# Mutating a minibinder against Anopheles AGAP008398-PA

The target is AGAP008398-PA from Anopheles, possibly a single domain of it: MQSLQIVFVVLLAAVSTMEQHEIAKSLAEQCRAELGGELPEDFATKMRLGDLTLDSETAKCTIQCMFAKVGFTLESGAANRDVLIAKLSKGNPTAKAEAFADVCENNEGETACDKAFSLYQCYHKNKSIFD

The starting design is a 91-residue minibinder: SSESEVEEFRKILTKELTKLYNDDPDEAMKIFIKALEEMEEKVEEEPLSKEELREIIELVERARKVISKDKKEVIKKIDELLKVLEEKLSQ

Computed backbone of the complex, before any changes:
């Protein structure tokens, strides 16, 4: 009895993970196409791993495009605290999402793309908040 | 509560599988394949309601939709499981 429920939950988690990856890949390609640039084939995977070598202007602007479409940033590149907390709370306690926002919401940069990249860096530097 | 504990387990597992999928997608795929094989075995062993069968079928169809077309052996395992599930549902 418990073993079938456990297998169902494992399968659900695995399928959900694959679906999230496909959504991210689709969003990255949508943004790449809108911007007209080139990205490495594994861009979405590298972004989720926090690869800091994704620091070309095309990569930074793709990150901002993706963040804006999800709502993590405004079109200016500035972090959207309320959306960050709402989205991050789906997989974490709200207090941890708020702690993350407190650390990362004041993302700085000369352009919207630079601001979005700063938020990306801050997330990956501080993702242990969610441990 | 049992539901709260299951949901918490699901959240933790999703988080760990997401990390594994990014770090070692071949290993993440092995876990998925193992879960499919165990699901087929458990469906044959346990009495399931029609509602439970429909939930499992829906999940397996989601899996089929996201699996790359070049993963032919995985697609074969998914289709075999769907056949077993649909046969049981029709009884």

The site is mainly the target's N-terminal helix, which is hydrophobic from Leu4 to Val15 and more polar toward Glu22, with Arg48 and Leu49 nearby. Three binder helices lie around it. Nothing here has been measured: the structures and binding outcomes are all predictions.

Each mutant changes only the binder, and is built on and compared with the best design so far.

## T14A and M39F

Binder Thr14 grazes target Ala13 and Thr17, while Met39, on the binder's second helix, rests against target Val7 and Phe8. Changing them to alanine and phenylalanine is predicted to weaken binding greatly. No reliable bound structure emerges, so contacts cannot explain the loss.

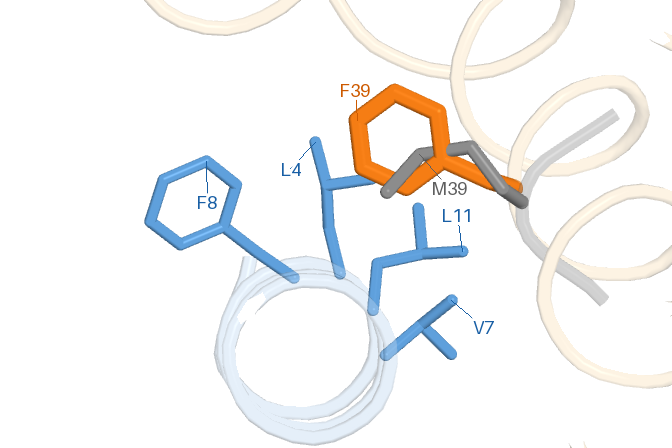
M39F beside target Leu4, Val7, Phe8 and Leu11, with the old side chain gray, the new one orange and target residues blue. Dashes in these pictures mark polar contacts in a single prediction; the text goes by what most predictions agree on, which may be fewer bonds.

## F9Y, K15Q and L17I

On the binder's first helix, Phe9 touches target Val9, Lys15 hydrogen-bonds to the backbone of target Phe130, and Leu17 covers target Ala13 and Ala14. The mutations are predicted to be harmless, but bring no gain and are dropped. Tyr9 moves to target Ile6, Gln15 gives up the hydrogen bond, and Ile17 covers the same alanines. That bond seems dispensable.

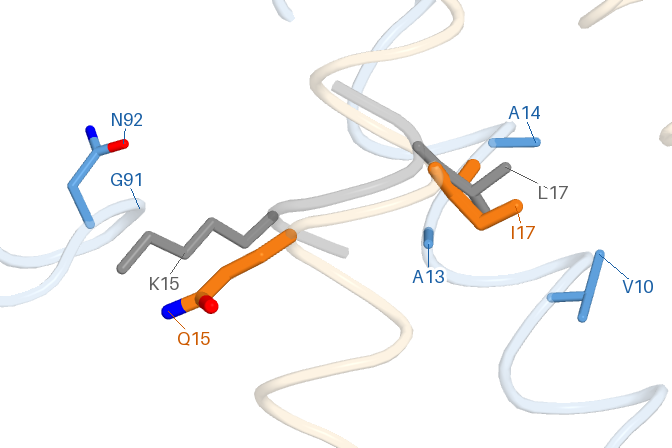
L17I and K15Q with target Ala13, Ala14, Gly91 and Asn92, the old binder overlaid on the new pose.

## T18P and M39F

Binder Thr18 hydrogen-bonds to target Thr17, and Met39 meets target Val7 and Phe8. This mutant underperforms badly in silico. Pro18 keeps the contact without the bond, while Phe39 reaches target Leu4, Val7 and Leu11, and binder Glu38 loses target Val7. A rigid ring may fit these surroundings less easily than flexible methionine.

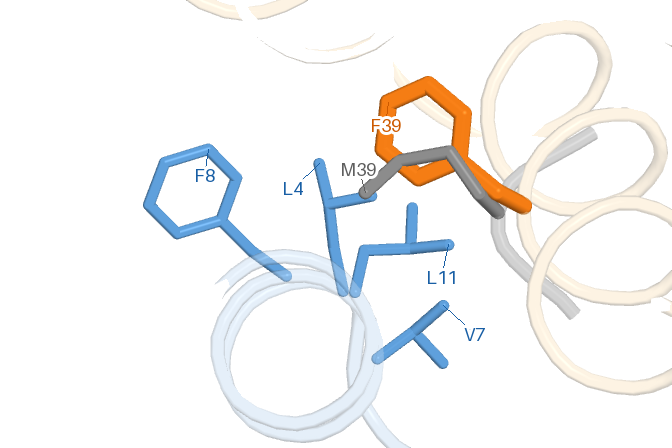
M39F among target Leu4, Val7, Phe8 and Leu11.

## K42R and A63T

Binder Lys42 lies against target Leu4, and Ala63, on the third helix, just reaches target Val15. Together the mutations are expected to reduce affinity. Arg42 keeps the same partner and Thr63 makes fuller contact, but binder Phe32 loses target Ala14. Both new side chains bring polar groups to hydrophobic partners, which may be a poor match.

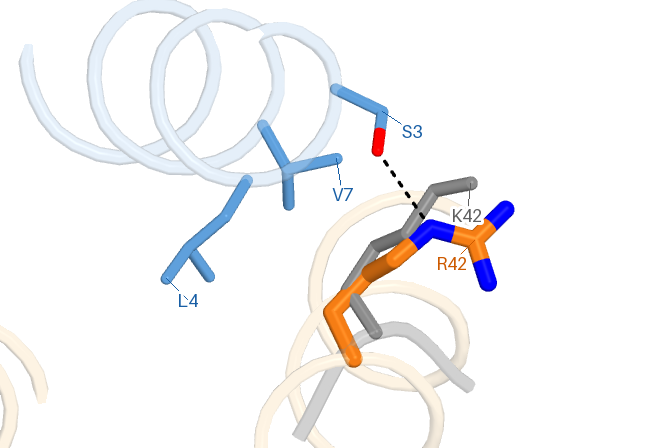
K42R near target Ser3, Leu4 and Val7.

## T18V and M39F

Valine removes the hydroxyl that binder Thr18 offers target Thr17, and phenylalanine replaces Met39 beside target Val7 and Phe8. The pair is predicted to be very harmful. Val18 still touches target Thr17. Phe39 spreads over target Leu4, Val7, Phe8 and Leu11, while binder Ile56 loses target Phe8, suggesting that the ring crowds its neighbors.

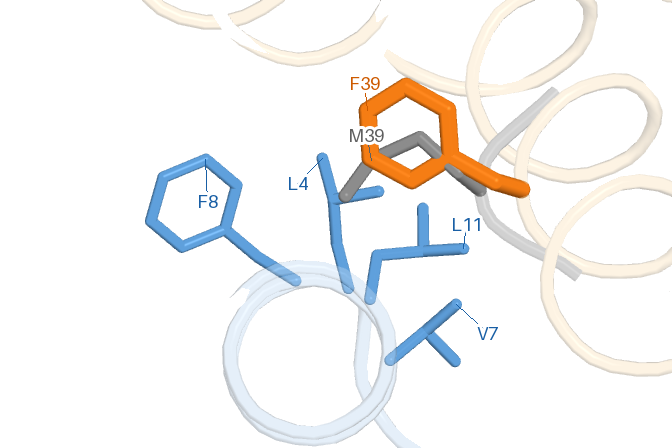
M39F against target Leu4, Val7, Phe8 and Leu11.

## F9M, Y21F and K42L

Binder Phe9 contacts target Val9, Tyr21 lies over target Thr17, Met18 and His21, and Lys42 touches target Leu4. The combination is predicted to strengthen binding, and all three mutations are carried forward.

Met9 has no lasting contact, Phe21 settles on target Ala13, Ala14 and Thr17, and Leu42 covers target Ser3, Leu4 and Val7. Binder Asn22 also gains hydrogen bonds to target His21 and Arg48. Shedding a hydroxyl and a charge plausibly suits this greasy helix, though no single mutation can take the credit.

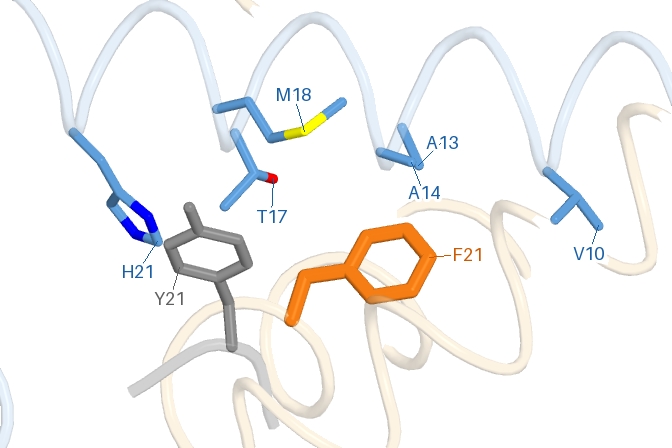
Y21F with target Ala13, Ala14, Thr17, Met18 and His21.

## R10T, L17K and V66A

Binder Arg10 leans on target Val9, Leu17 on target Val10 and Ala13, and Val66 on target Met18, Glu19 and Glu22. In silico, this mutant underperforms the best design so far. The pose shifts, Thr10 and Lys17 make no stable contact, and Ala66 retains only target Glu19. Lost hydrophobic packing is a likely cause.

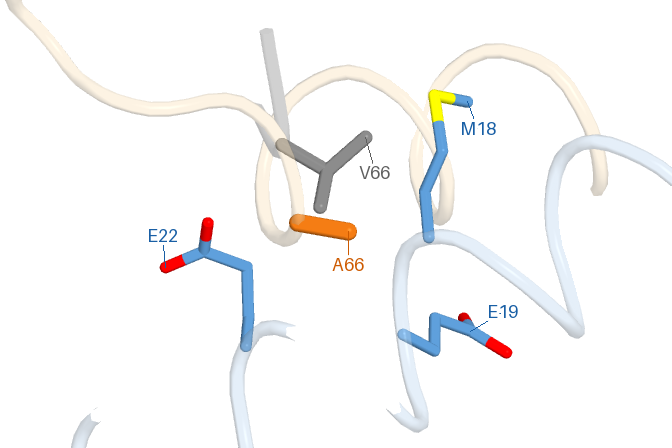
V66A beside target Met18, Glu19 and Glu22.

## D23I and E55I

Two acidic binder residues become isoleucine: Asp23, which skims target Leu49 and Lys127, and Glu55, which touches target Phe8. The change is predicted to weaken binding. Neither isoleucine finds a new partner, and binder Asn22 loses its hydrogen bond to target His21. Extra hydrophobicity apparently offers little unless it adds packing.

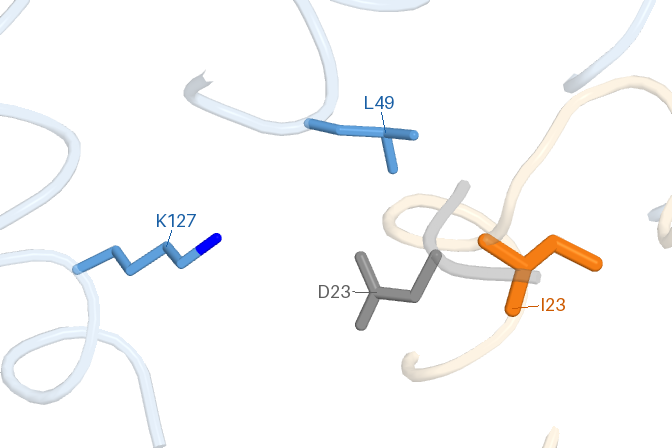
D23I near target Leu49 and Lys127.

## R10K and L36Y

Binder Arg10 contacts target Val9, and Leu36, on the second helix, sits against target Leu11. These mutations are expected to reduce affinity sharply. Both new residues keep those partners, and although the bond from binder Asn22 to target His21 goes, the contacts hardly explain so large a drop. Tyrosine may be too bulky or polar for leucine's place.

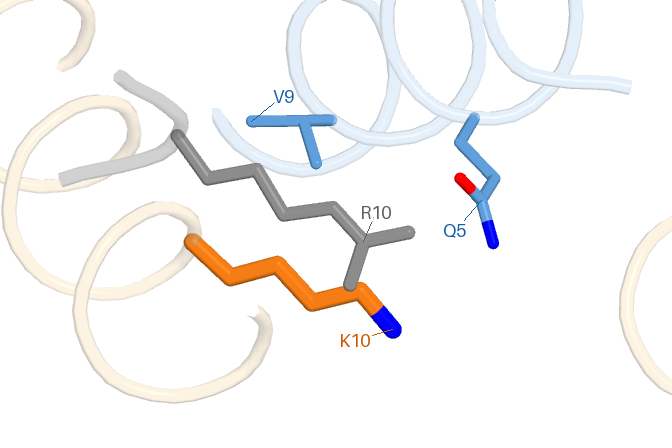
R10K beside target Gln5 and Val9.

## L42E and L59A

Binder Leu42 covers target Ser3, Leu4 and Val7, while Leu59, on the third helix, nestles among target Phe8, Leu11, Leu12 and Val15. Replacing both leucines is predicted to be highly harmful. Glu42 holds only target Leu4, and Ala59 scarcely reaches its old partners. The mutant probably leaves a hollow at one hydrophobic patch and puts a charge against another.

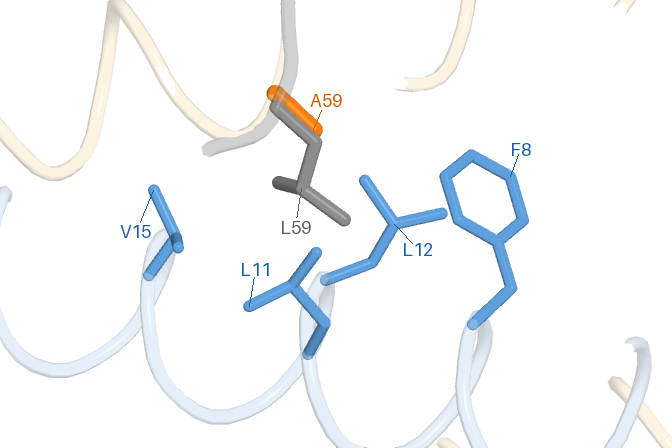
L59A facing target Phe8, Leu11, Leu12 and Val15.

## F21W, L36Y and M39F

Three binder side chains grow: Phe21 by target Ala13, Ala14 and Thr17, Leu36 by target Leu11, and Met39 by target Leu4, Val7, Phe8 and Leu11. The result underperforms by a wide margin in silico. Tyr36 and Phe39 keep their partners, but the pose shifts and Trp21 lies over target Thr17, Met18 and His21. The interface may lack room for so much bulk.

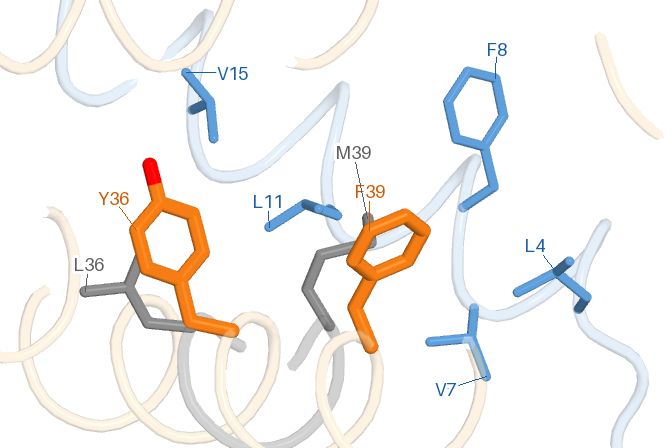
M39F and L36Y with target Leu4, Val7, Phe8, Leu11 and Val15, the old binder overlaid on the new pose.

## T14N, F21Y and L42K

Binder Thr14 brushes target Val9 and Ala13. Phe21, on target Ala13, Ala14 and Thr17, and Leu42, on target Ser3, Leu4 and Val7, revert to their starting identities. This is predicted to weaken binding.

In a shifted pose, Asn14 meets target Thr17, Tyr21 leaves the target alanines, and Lys42 loses target Val7 while hydrogen-bonding to the backbone of target Gln2. The new polar contacts seem not to repay the lost packing.

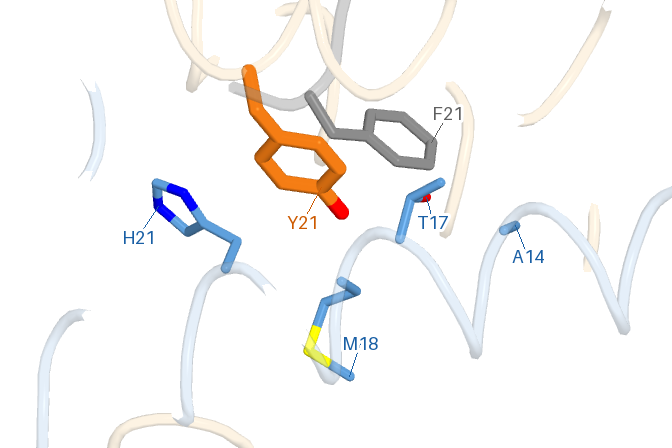
F21Y with target Ala14, Thr17, Met18 and His21, the old binder overlaid on the new pose.

## T18P and L48P

Prolines replace binder Thr18, now in faint contact with target Ala13 and Thr17, and Leu48, a loop residue against target Leu4. The mutant outperforms the best design so far in silico, and both mutations are kept.

Pro18 only grazes target Thr17, and Pro48 stays on target Leu4. The first helix adjusts, with binder Val6, Leu13 and Leu17 gaining target Gln5, Val10 and Ala14 respectively as other contacts go. Proline restricts the backbone, so it might stiffen the loop or bend the helix usefully, but the two effects are not separated.

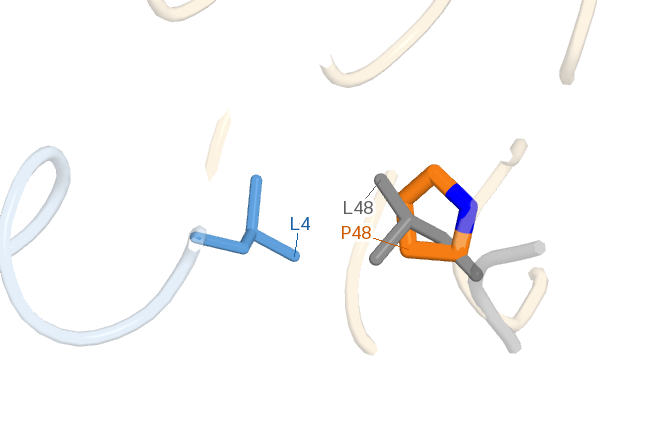
L48P next to target Leu4.

## I31L and M39F

On the binder's second helix, Ile31 lightly touches target Val10, and Met39 fits among target Leu4, Val7, Phe8 and Leu11. Mutating them is expected to reduce affinity substantially. Leu31 makes no persistent contact. Phe39 keeps methionine's partners, but binder Ala35 loses target Val10 and binder Glu38 loses target Val7, as if the ring props the helices apart.

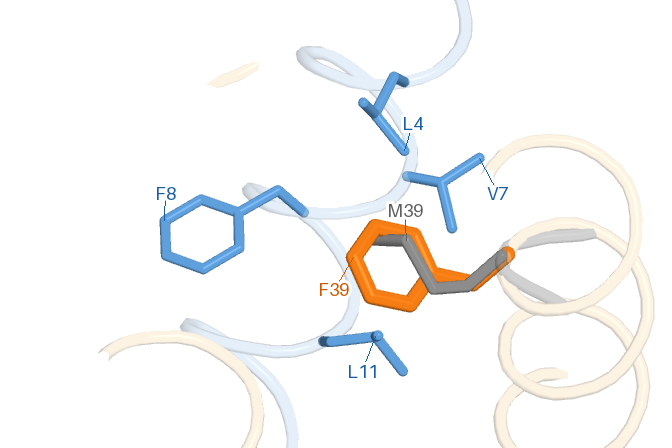
M39F amid target Leu4, Val7, Phe8 and Leu11.

## I12L and M39F

Binder Ile12 has no regular partner on the target, whereas Met39 contacts target Leu4, Val7, Phe8 and Leu11. The two mutations are predicted to weaken binding severely. The modelled complex is too uncertain to show why.

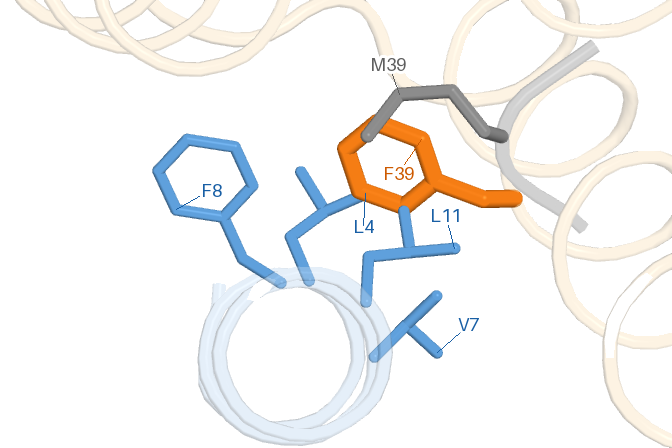
M39F with target Leu4, Val7, Phe8 and Leu11.

## L17V, M39F and I56A

Binder Leu17 covers target Ala13 and Ala14, while binder Met39 and Ile56 both touch target Phe8. This set is predicted to be harmless, with no advantage, and is not kept.

Val17 and Phe39 preserve their contacts, and Ala56 largely withdraws from target Phe8. Shrinking position 56 may make room for the ring at 39, although a contribution from L17V cannot be excluded.

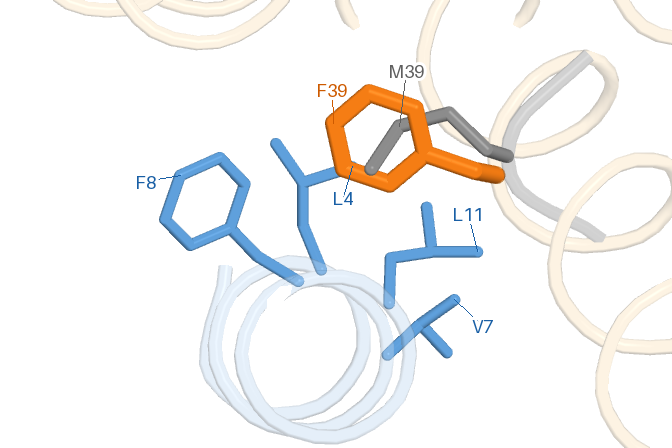
M39F alongside target Leu4, Val7, Phe8 and Leu11.

## T14A, M39F and E41K

Neither Thr14 nor Glu41 of the binder now touches the target consistently, and Met39 occupies its usual patch from target Leu4 to Leu11. The mutant underperforms in silico. Ala14 and Lys41 stay out of contact and Phe39 keeps the patch, but binder Leu42 loses target Val7. With binder Ile56 still present, crowding is again plausible.

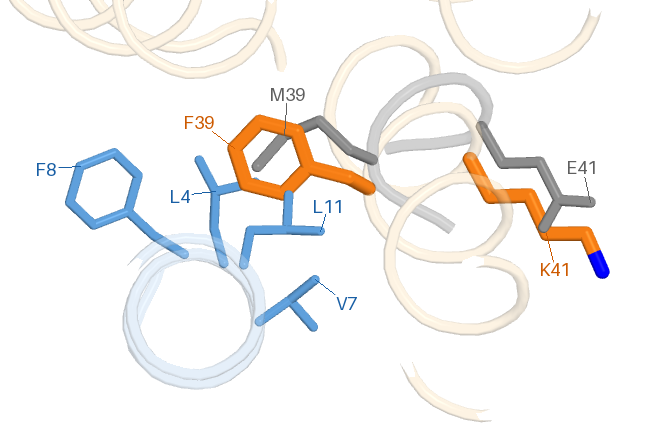
M39F and E41K with target Leu4, Val7, Phe8 and Leu11.

## L17V, E41K and I56A

Binder Leu17 rests on target Ala13 and Ala14, Ile56 meets target Phe8, and Glu41 has no stable partner. Predicted affinity is essentially unchanged, so the best design so far stands. Val17 still covers the alanines, and as Ala56 retreats from target Phe8, binder Glu55 makes contact, perhaps compensating.

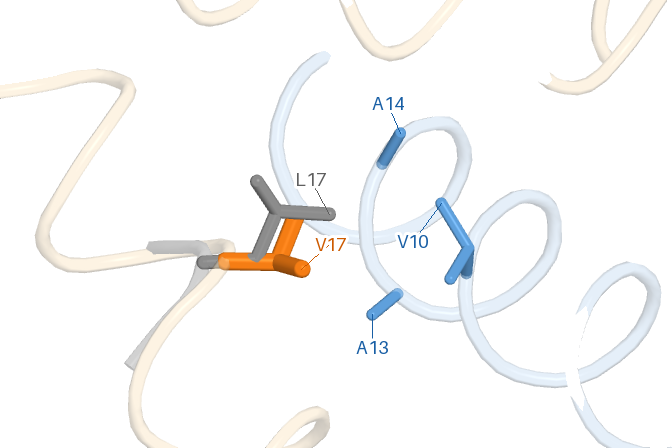
L17V near target Val10, Ala13 and Ala14.

## F21M, L42Q and A63S

Binder Phe21 lies on target Ala14, Thr17 and Met18, Leu42 on target Met1, Leu4 and Val7, and Ala63 at the edge of target Val15. These mutations are predicted to be strongly harmful. Met21 slides to target Met18 and His21, Gln42 holds only target Ser3 and Leu4, and Ser63 presses on target Val15. Polar groups on hydrophobic surface, along with the lost ring, probably account for the drop.

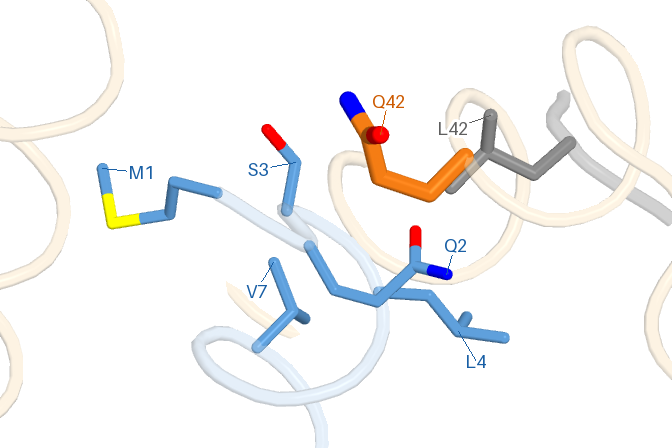
L42Q beside target Met1, Ser3, Leu4 and Val7.

## The final design

The best design overall carries F9M, T18P, Y21F, K42L and L48P, and is predicted to bind more strongly than the start, through a confidently modelled interface.

Its sequence is: SSESEVEEMRKILTKELPKLFNDDPDEAMKIFIKALEEMEELVEEEPPSKEELREIIELVERARKVISKDKKEVIKKIDELLKVLEEKLSQ

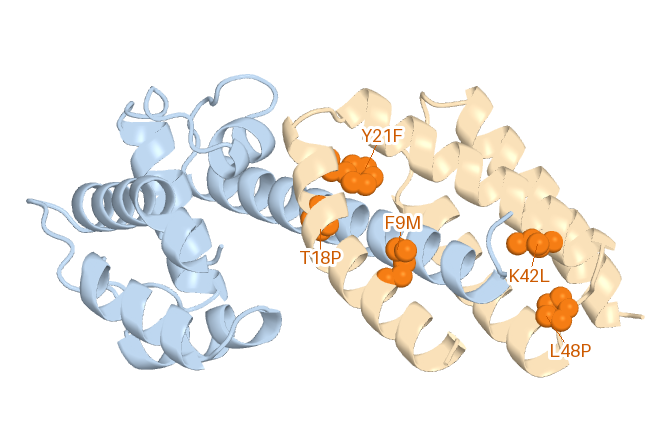
The final complex, with the target pale blue, the binder pale orange and the mutated side chains as orange spheres.

## What this target wants

The predictions favor a close-fitting hydrophobic groove around the target's N-terminal helix. Binder Leu36, Met39, Leu42 and Leu59 enclose the face formed by target Leu4, Val7, Phe8 and Leu11. Binder Leu13, Leu17, Phe21 and Phe32 continue the packing from target Val9 to Met18, where binder Val66 joins in. Polar links sit at the rim: binder Arg62 forms a salt bridge with target Glu19, and binder Asn22 hydrogen-bonds to target Arg48.

Because the mutations come in groups, preferences at single positions are inferences. In the binder, the predictions favor phenylalanine at 21, leucine at 36, 42 and 59, flexible methionine at 39, and the proline pair at 18 and 48. Position 17 appears to accept leucine, isoleucine or valine.

They argue against charge at 17, polar side chains at 42, tyrosine at 36 and trimming 59 to alanine. Phenylalanine at 39 is tolerated only alongside L17V and I56A, which suggests that added bulk in this groove needs space cleared for it.